The target is an MGMT family protein from Propioniciclava, possibly a single domain of it.

Target sequence: MPPEHADAIARVLLAVSVIPAGRVATYGDIGRVAGVGPRQVGAVLRDHDEREQGASVPWWRVLSASGTSPVLDAARPFWDAEGITVDASGRGCRLRAYRADPHQLAADYAAALTAGAAGPDGRGVTLS

Starting nanobody, numbered sequentially rather than by an antibody scheme: EVQLVESGGGLVQAGGSLRLSCVASGISVSSAAMAWYRQPPGNERDWVATIMGRRTDYADSVKGRFTVSRDNAKNTLYLQMNSLEPEDTATYYCWDFEDDIWGQGTLVTVSS

The two are predicted to dock like this:
Amino acid sequence: MPPEHADAIARVLLAVSVIPAGRVATYGDIGRVAGVGPRQVGAVLRDHDEREQGASVPWWRVLSASGTSPVLDAARPFWDAEGITVDASGRGCRLRAYRADPHQLAADYAAALTAGAAGPDGRGVTLS
Amino acid sequence: EVQLVESGGGLVQAGGSLRLSCVASGISVSSAAMAWYRQPPGNERDWVATIMGRRTDYADSVKGRFTVSRDNAKNTLYLQMNSLEPEDTATYYCWDFEDDIWGQGTLVTVSS
Repeated sequence: MPPEHADAIARVLLAVSVIPAGRVATYGDIGRVAGVGPRQVGAVLRDHDEREQGASVPWWRVLSASGTSPVLDAARPFWDAEGITVDASGRGCRLRAYRADPHQLAADYAAALTAGAAGPDGRGVTLS
Repeated sequence: EVQLVESGGGLVQAGGSLRLSCVASGISVSSAAMAWYRQPPGNERDWVATIMGRRTDYADSVKGRFTVSRDNAKNTLYLQMNSLEPEDTATYYCWDFEDDIWGQGTLVTVSS
């Protein structure tokens, strides 16, 4: 895997891992924290759950900008456990009720980097 | 830069079939998480179907009648609609989950 892909993959997975239980973030929210576009966030998450190198991350907490999930049936058991209620559309949740604060998300990401969870030493991740 | 263009809508009699197309530019449909939505006259948009990789999912109201698919060579998402009912009358939109991009919609009218 190219070094840039490994760095971006690690940043996305870390950003997703710091979303609190019972909260959600959009692909754009994660992209802003991790310094990548929302499509790349989606690609990383699609490849992660079944990869031999992957660690479990809370992919069920990442939604579209309208609060919908492309894998809602798979996400539902985790949402039930975390108290995230499916909205009237039947395809997502109300973002106003569950969206993690972007400022707090960025701060938690930065704290996770200093704890050494982000991967290779010596390389800082730029928060935007 | 990212655009989705729906086509294939029209007037059809109940029990009939139509195939809608959504031509994408600026993204690859093979790697995108995409959906079809519809907006009945005077109502909100309703989810119809989702496709991501080989995974598909459908609203209960269309399950067994509608099939979502794609042609990666033409960068096009399809919605095959069979056994159409008057309740299927709506403007149909394709949509990209990650970029939050909508098409302009294509009108389907099902007459009894």

All structures and binding outcomes here are computed, not measured.

The first mutant combines E98R and D99P in the binder's CDR3. E98 lies against the target's Y27, P38, R39 and G42 and forms a salt bridge with its R46, while D99 pairs with the target's R39. The predicted binding verdict is strongly unfavorable. The model cannot place this mutant reliably, so the starting design remains the parent sequence. Trading two acids for an arginine and a proline probably spoils the charge match with the target's arginines, though neither mutation can be blamed alone.

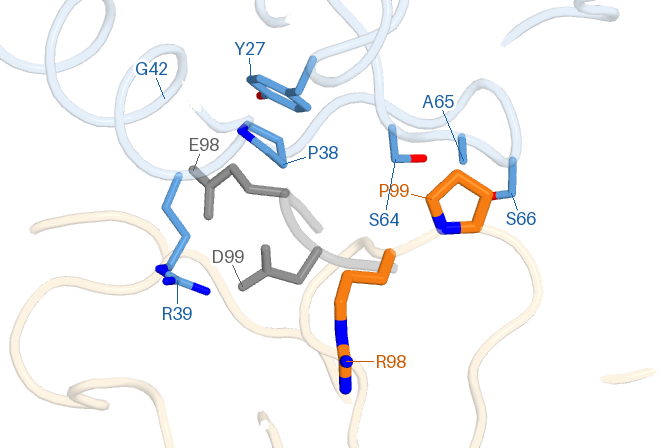
E98R and D99P overlaid on the parent's pose near the target's Y27, P38, R39 and G42, with old side chains in gray, new ones in orange and target residues in blue. Only one of the repeated predictions is pictured each time, with dashes for its possible hydrogen bonds; only those that persist from model to model count as bonds in the text.

Next come D99T and D100N, which remove the charge from the residue that bridges to the target's R39 and from its neighbor, which rests on the target's A65. The interface is predicted to bind far worse. Again no dependable pose emerges, and the pair is dropped. Both replacements are polar and similar in size to aspartate, which suggests that the lost negative charge matters.

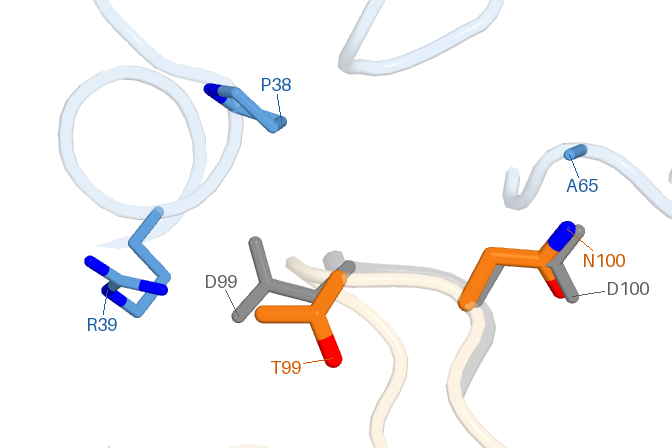
D99T and D100N overlaid on the parent's pose beside the target's P38, R39 and A65.

D99E lengthens the acid paired with the target's R39 by one methylene group. This mutant's modelled grip is much tighter than before. E99 still touches R39 but gives up the salt bridge, while the binder's D96 and E98 each gain one to that arginine. The longer side chain seems to let the loop settle with two other acids engaging R39. D99E joins the parent sequence.

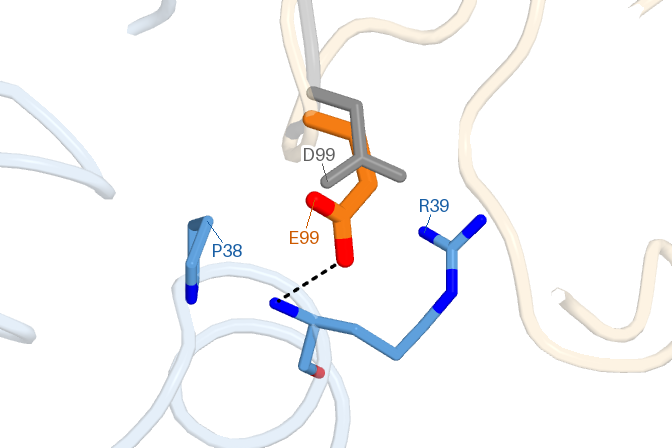
D99E next to the target's P38 and R39.

F97Y adds a hydroxyl to the CDR3 ring that lies across the target's loop residues S64, T68, S69 and P70. The predicted outcome is a gain of affinity. Y97 touches the same four residues, so the contacts do not explain the gain, although a ring with a polar tip may suit a surface rich in serine and threonine. F97Y is carried forward too.

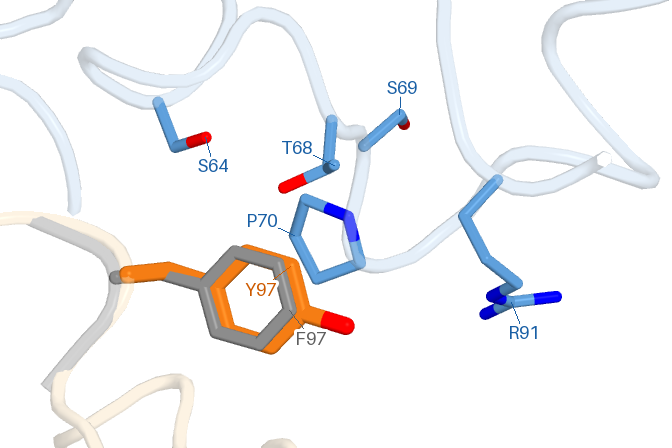
F97Y with the target's S64, T68, S69, P70 and R91.

W95K replaces a CDR3 tryptophan that leans on the target's S64 with a flexible, positive side chain. The binder is predicted to hold the target less firmly. K95 and the binder's D100 both gain hydrogen bonds to the target's S66, and E99 gains a salt bridge to the target's R39. These apparently cannot make up for the bulky ring, which may also support the shape of CDR3. W95 stays.

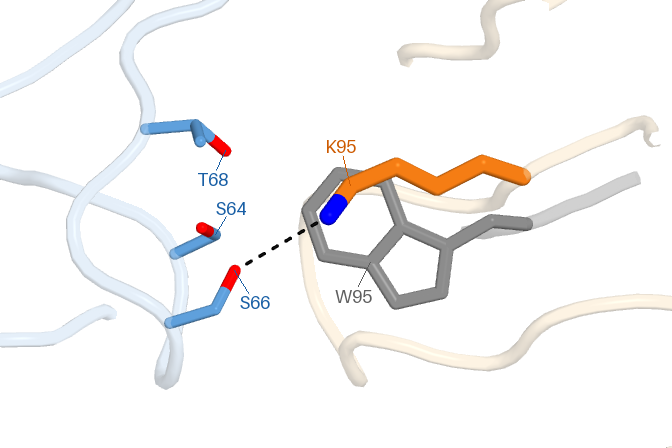
W95K near the target's S64, S66 and T68.

I27S and D100R change a CDR1 residue that touches the target's R39 and the CDR3 aspartate on the target's A65. For this pair, the computed verdict is heavily unfavorable. The model finds no convincing way to dock it, and both mutations are discarded. A positive charge in the acidic loop is a plausible cause, but so is losing the isoleucine beside R39.

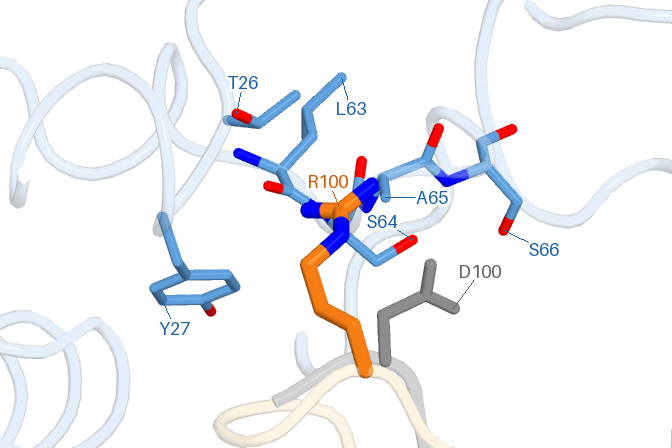
D100R overlaid on the parent's pose near the target's T26, Y27, L63, S64, A65 and S66.

D100G, on its own, removes the side chain resting on the target's A65. The modelled interface probably binds worse, though the call is uncertain. G100 makes no lasting contact, and the target's R39 loses both its salt bridge with D96 and its contact with E99. Glycine may loosen the loop as well as reduce its charge. The parent sequence keeps D100.

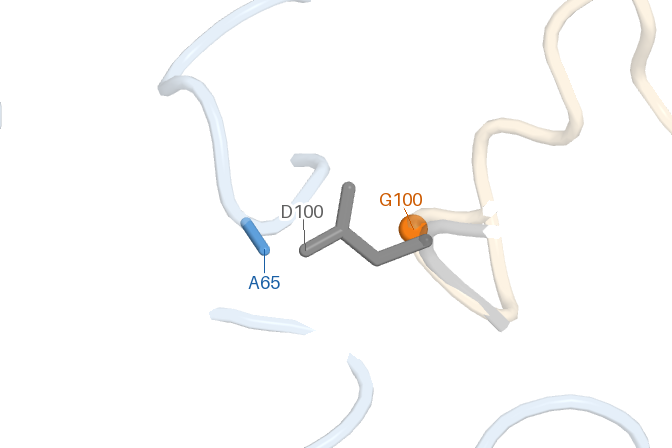
D100G beside the target's A65.

A32S puts a hydroxyl on a CDR1 alanine that only grazes the target's R39 and R46, and it comes with E99D, which shortens the acid lying against R39. The predicted grip is far looser than before. S32 has no consistent contact. D99 and E98 both touch R39, and E98 also meets the target's P38, but the salt bridges from D96 and E98 to R39 vanish. These are the bridges that arrived with D99E, so the reversal is the likely culprit, although A32S may contribute. Neither is kept.

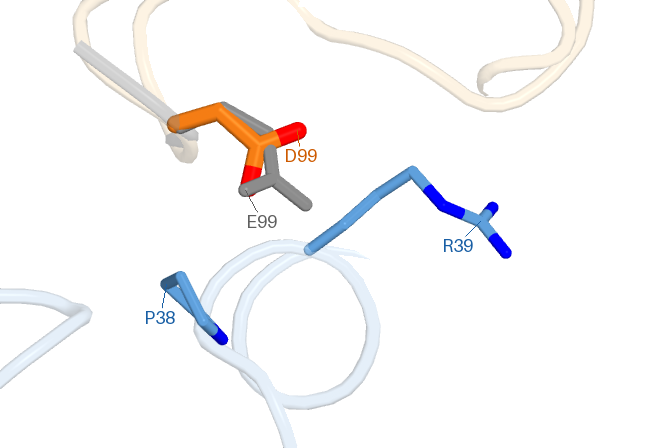
E99D with the target's P38 and R39.

S31M places a long hydrophobic side chain at a CDR1 position that makes a backbone hydrogen bond with the target's R46. The prediction is essentially no change in affinity. M31 keeps the bond and adds nothing, as one might expect when the main chain makes the contact. The parent sequence is unchanged.

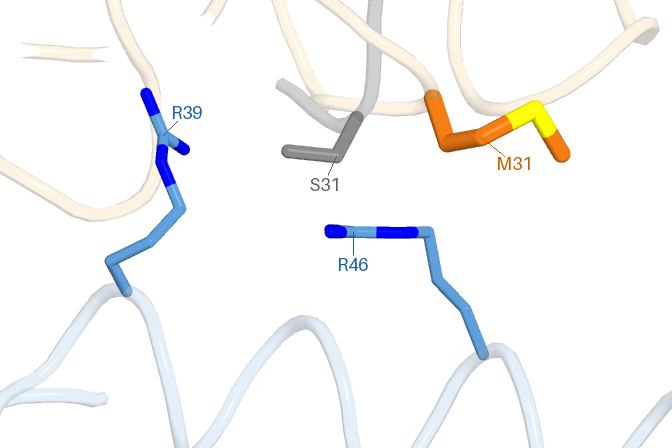
S31M near the target's R39 and R46.

S31Q swaps the same serine, with its backbone bond to the target's R46, for a long polar residue. In the model, the binder holds the target about as firmly. The bond survives once more, suggesting that this position tolerates quite different uncharged side chains. S31Q is not adopted.

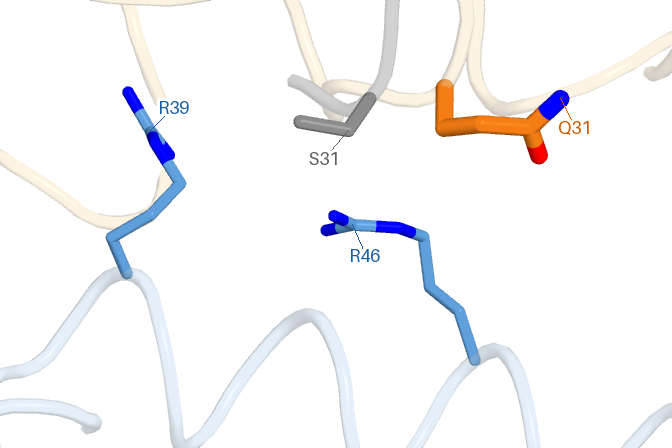
S31Q near the target's R39 and R46.

A32W and M52E arrive together. The binder's A32 sits at the fringe of the target's R39 and R46, while M52 in CDR2 packs against the target's R46, P70 and V71. The predicted verdict on binding is unfavorable. W32 now reaches R39, and E52 keeps methionine's three neighbors while adding a salt bridge to the target's R51. The tryptophan may crowd R39, or the carboxylate may sit poorly beside nonpolar P70 and V71. The two effects cannot be separated, and both mutations are set aside.

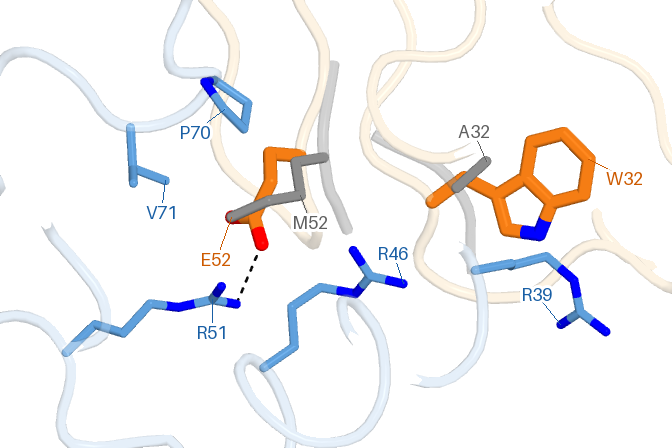
A32W and M52E among the target's R39, R46, R51, P70 and V71.

A33G deletes a CDR1 methyl group that sits on the target's P70. The resulting interface is expected to bind worse. G33 merely brushes the target's R39 and R46, and the surrounding contacts shift. The binder's M52 leaves P70 and Y97 leaves the target's S64, while T50, R54 and W95 find new contacts with the target's P70, E50 and T68, respectively. The methyl probably helps seat the binder on the proline, and A33 is retained.

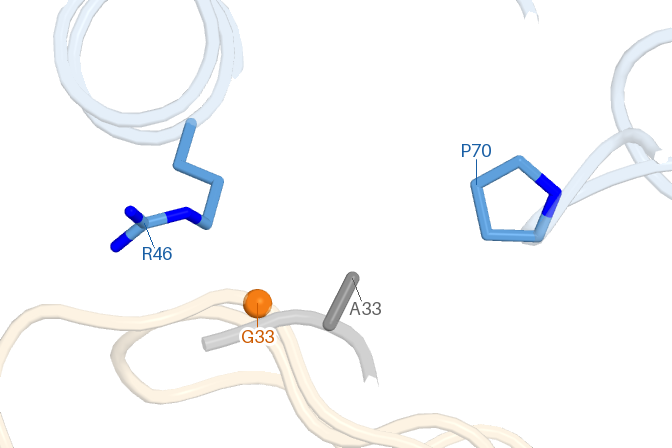
A33G with the target's R46 and P70.

I27V trims one carbon from the CDR1 residue lying against the target's R39. The computed grip is neither noticeably tighter nor looser. V27 only skims R39, so close packing here appears to contribute little. The parent sequence keeps its isoleucine.

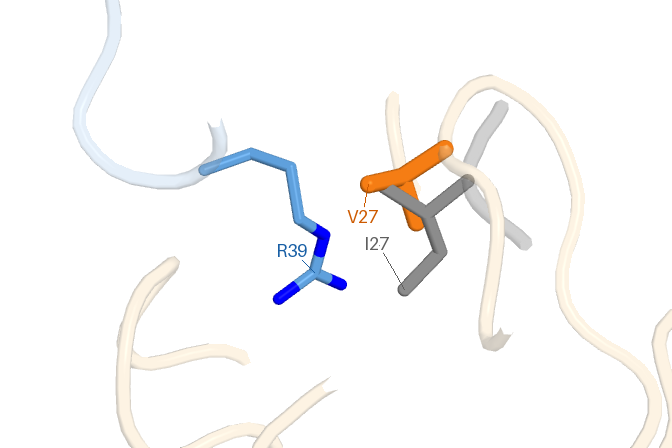
I27V beside the target's R39.

D96E extends a CDR3 acid that forms a salt bridge with the target's R39. The predicted result is a large loss of affinity. E96 has no stable contact with the target, E98 loses its own bridge to R39, and Y97 slips off the target's S64. A new bridge from E99 to R39 and a contact between the binder's R55 and the target's V71 do not compensate. The same lengthening helped at position 99, so the arrangement around R39 seems to depend on reach as well as charge. D96 stays.

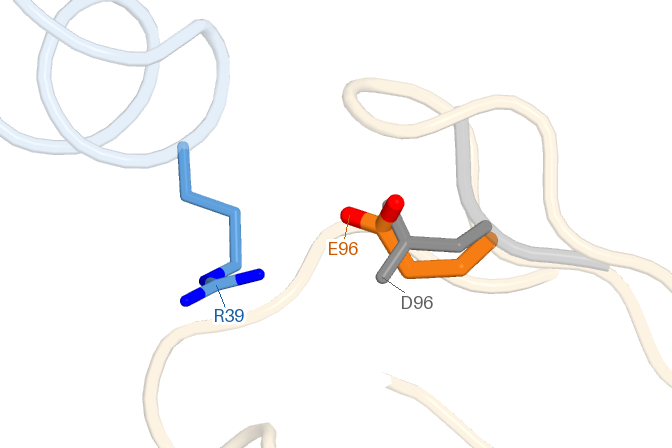
D96E near the target's R39.

T50L exchanges a small CDR2 residue touching the target's P70 for a larger, more hydrophobic one. With it, the modelled binder holds on less firmly. L50 still touches P70, and the contacts offer no clear explanation. Leucine may simply be too bulky for the space. The mutation is dropped.

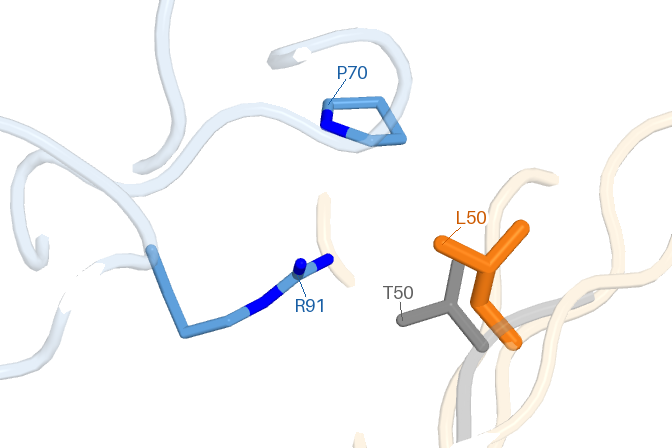
T50L with the target's P70 and R91.

S31D and A32Q alter adjacent CDR1 residues, the first bonded through its backbone to the target's R46 and the second in faint contact with the target's R39 and R46. The computed binding verdict is sharply unfavorable. D31 preserves the bond without gaining a salt bridge, and Q32 presses on R39. As with the mutant containing A32W, a larger residue at 32 may intrude on that arginine, but the new charge at 31 could also be responsible. Neither mutation is carried forward.

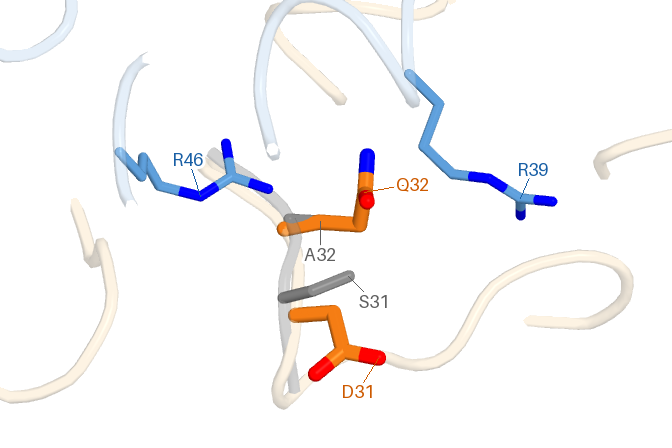
S31D and A32Q beside the target's R39 and R46.

A33K and Y97S change two residues that meet the target's P70, with Y97 also covering the target's S64, T68 and S69. This mutant is predicted to bind far worse. Its position on the target cannot be modelled with confidence, and it is discarded. Putting a long, charged residue in place of a methyl and removing the broad ring could each undo the packing on this loop.

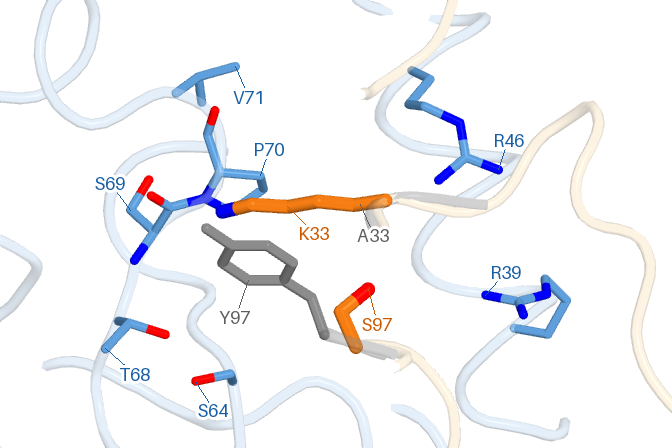
A33K and Y97S overlaid on the parent's pose near the target's R39, R46, S64, T68, S69, P70 and V71.

S31A and M52S shrink two side chains. The binder's S31 has the backbone bond to the target's R46, and M52 lies against the target's R46, P70 and V71. The predicted grip is tighter than before. A31 keeps the bond, while S52 only lightly touches R46 and P70, so added contact at these positions is not the explanation. Removing methionine may relieve crowding, given how little the single mutations at 31 mattered, but neither change is tested alone. Both enter the parent sequence.

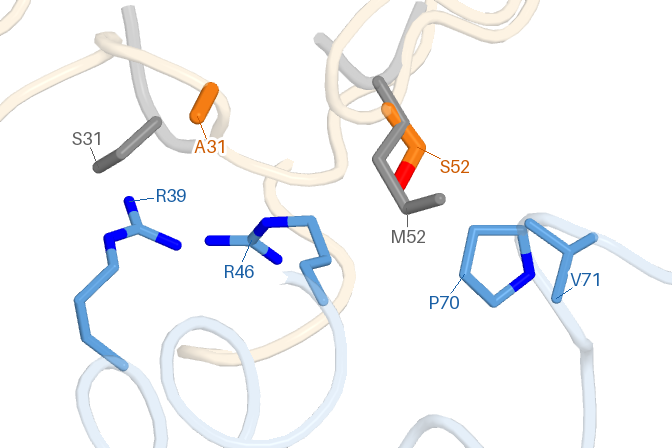
S31A and M52S with the target's R39, R46, P70 and V71.

S28F puts an aromatic ring on a CDR1 residue that makes a backbone hydrogen bond with the target's R39. The model predicts a steep loss of affinity. F28 has no persistent contact, and the salt bridges from D96 and E98 to R39 disappear too. A backbone contact does not guarantee that the side chain is free to vary, and here the ring may reshape CDR1 and unsettle R39. S28 is kept.

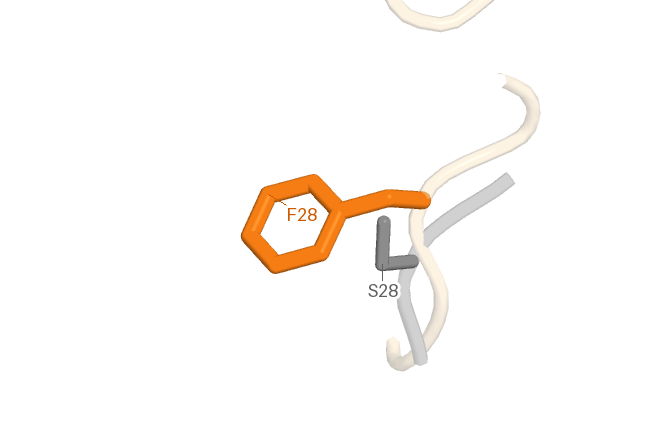
S28F, with no target residue close enough to be drawn.

The best design overall carries S31A, M52S, F97Y and D99E. It has a confidently modelled interface and is predicted to bind far better than the starting nanobody.

Final sequence: EVQLVESGGGLVQAGGSLRLSCVASGISVSAAAMAWYRQPPGNERDWVATISGRRTDYADSVKGRFTVSRDNAKNTLYLQMNSLEPEDTATYYCWDYEEDIWGQGTLVTVSS

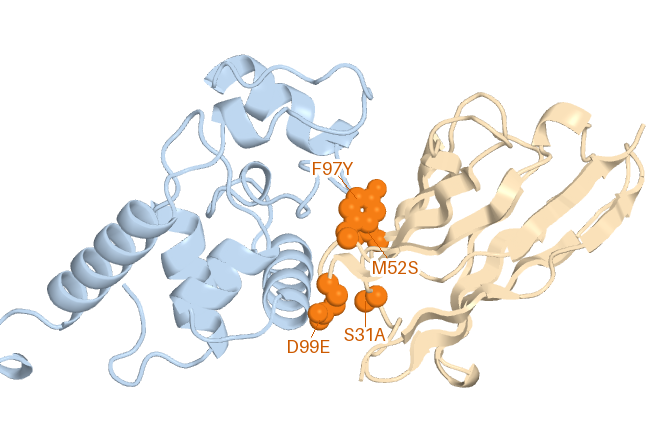
The final complex, with the target in pale blue, the binder in pale orange and the side chains that differ from the start as orange spheres.

Against this target, the predictions favor an acidic CDR3 fitted closely to the helical arginines R39 and R46. That means aspartate at binder position 96 to bridge to R39, glutamate at 98 to bridge to both, glutamate at 99 and probably aspartate at 100. CDR1 supports this with backbone hydrogen bonds from S28 to R39 and from position 31 to R46. Position 31 tolerates several uncharged residues, and valine does about as well as isoleucine at 27.

On the target's loop from S64 to V71, the predictions favor tryptophan at binder position 95, tyrosine at 97, and the compact A33 and T50 against P70. Serine at 52 does well, at least alongside A31. The final model also has the binder's W47 and D57 meeting the target's R91, and its R55 bridging to the target's D49, though no mutant tests these.

The predictions argue against stripping negative charge from CDR3 or adding positive charge to it, lengthening D96, putting glycine at 33, and adding bulk at 28 or 50. Alanine is the safest choice at 32, although every replacement there comes with a second mutation. Above all, they favor preserving the salt bridges from D96 and E98 to the target's R39, since a new hydrogen bond or salt bridge elsewhere repeatedly fails to bring a predicted gain.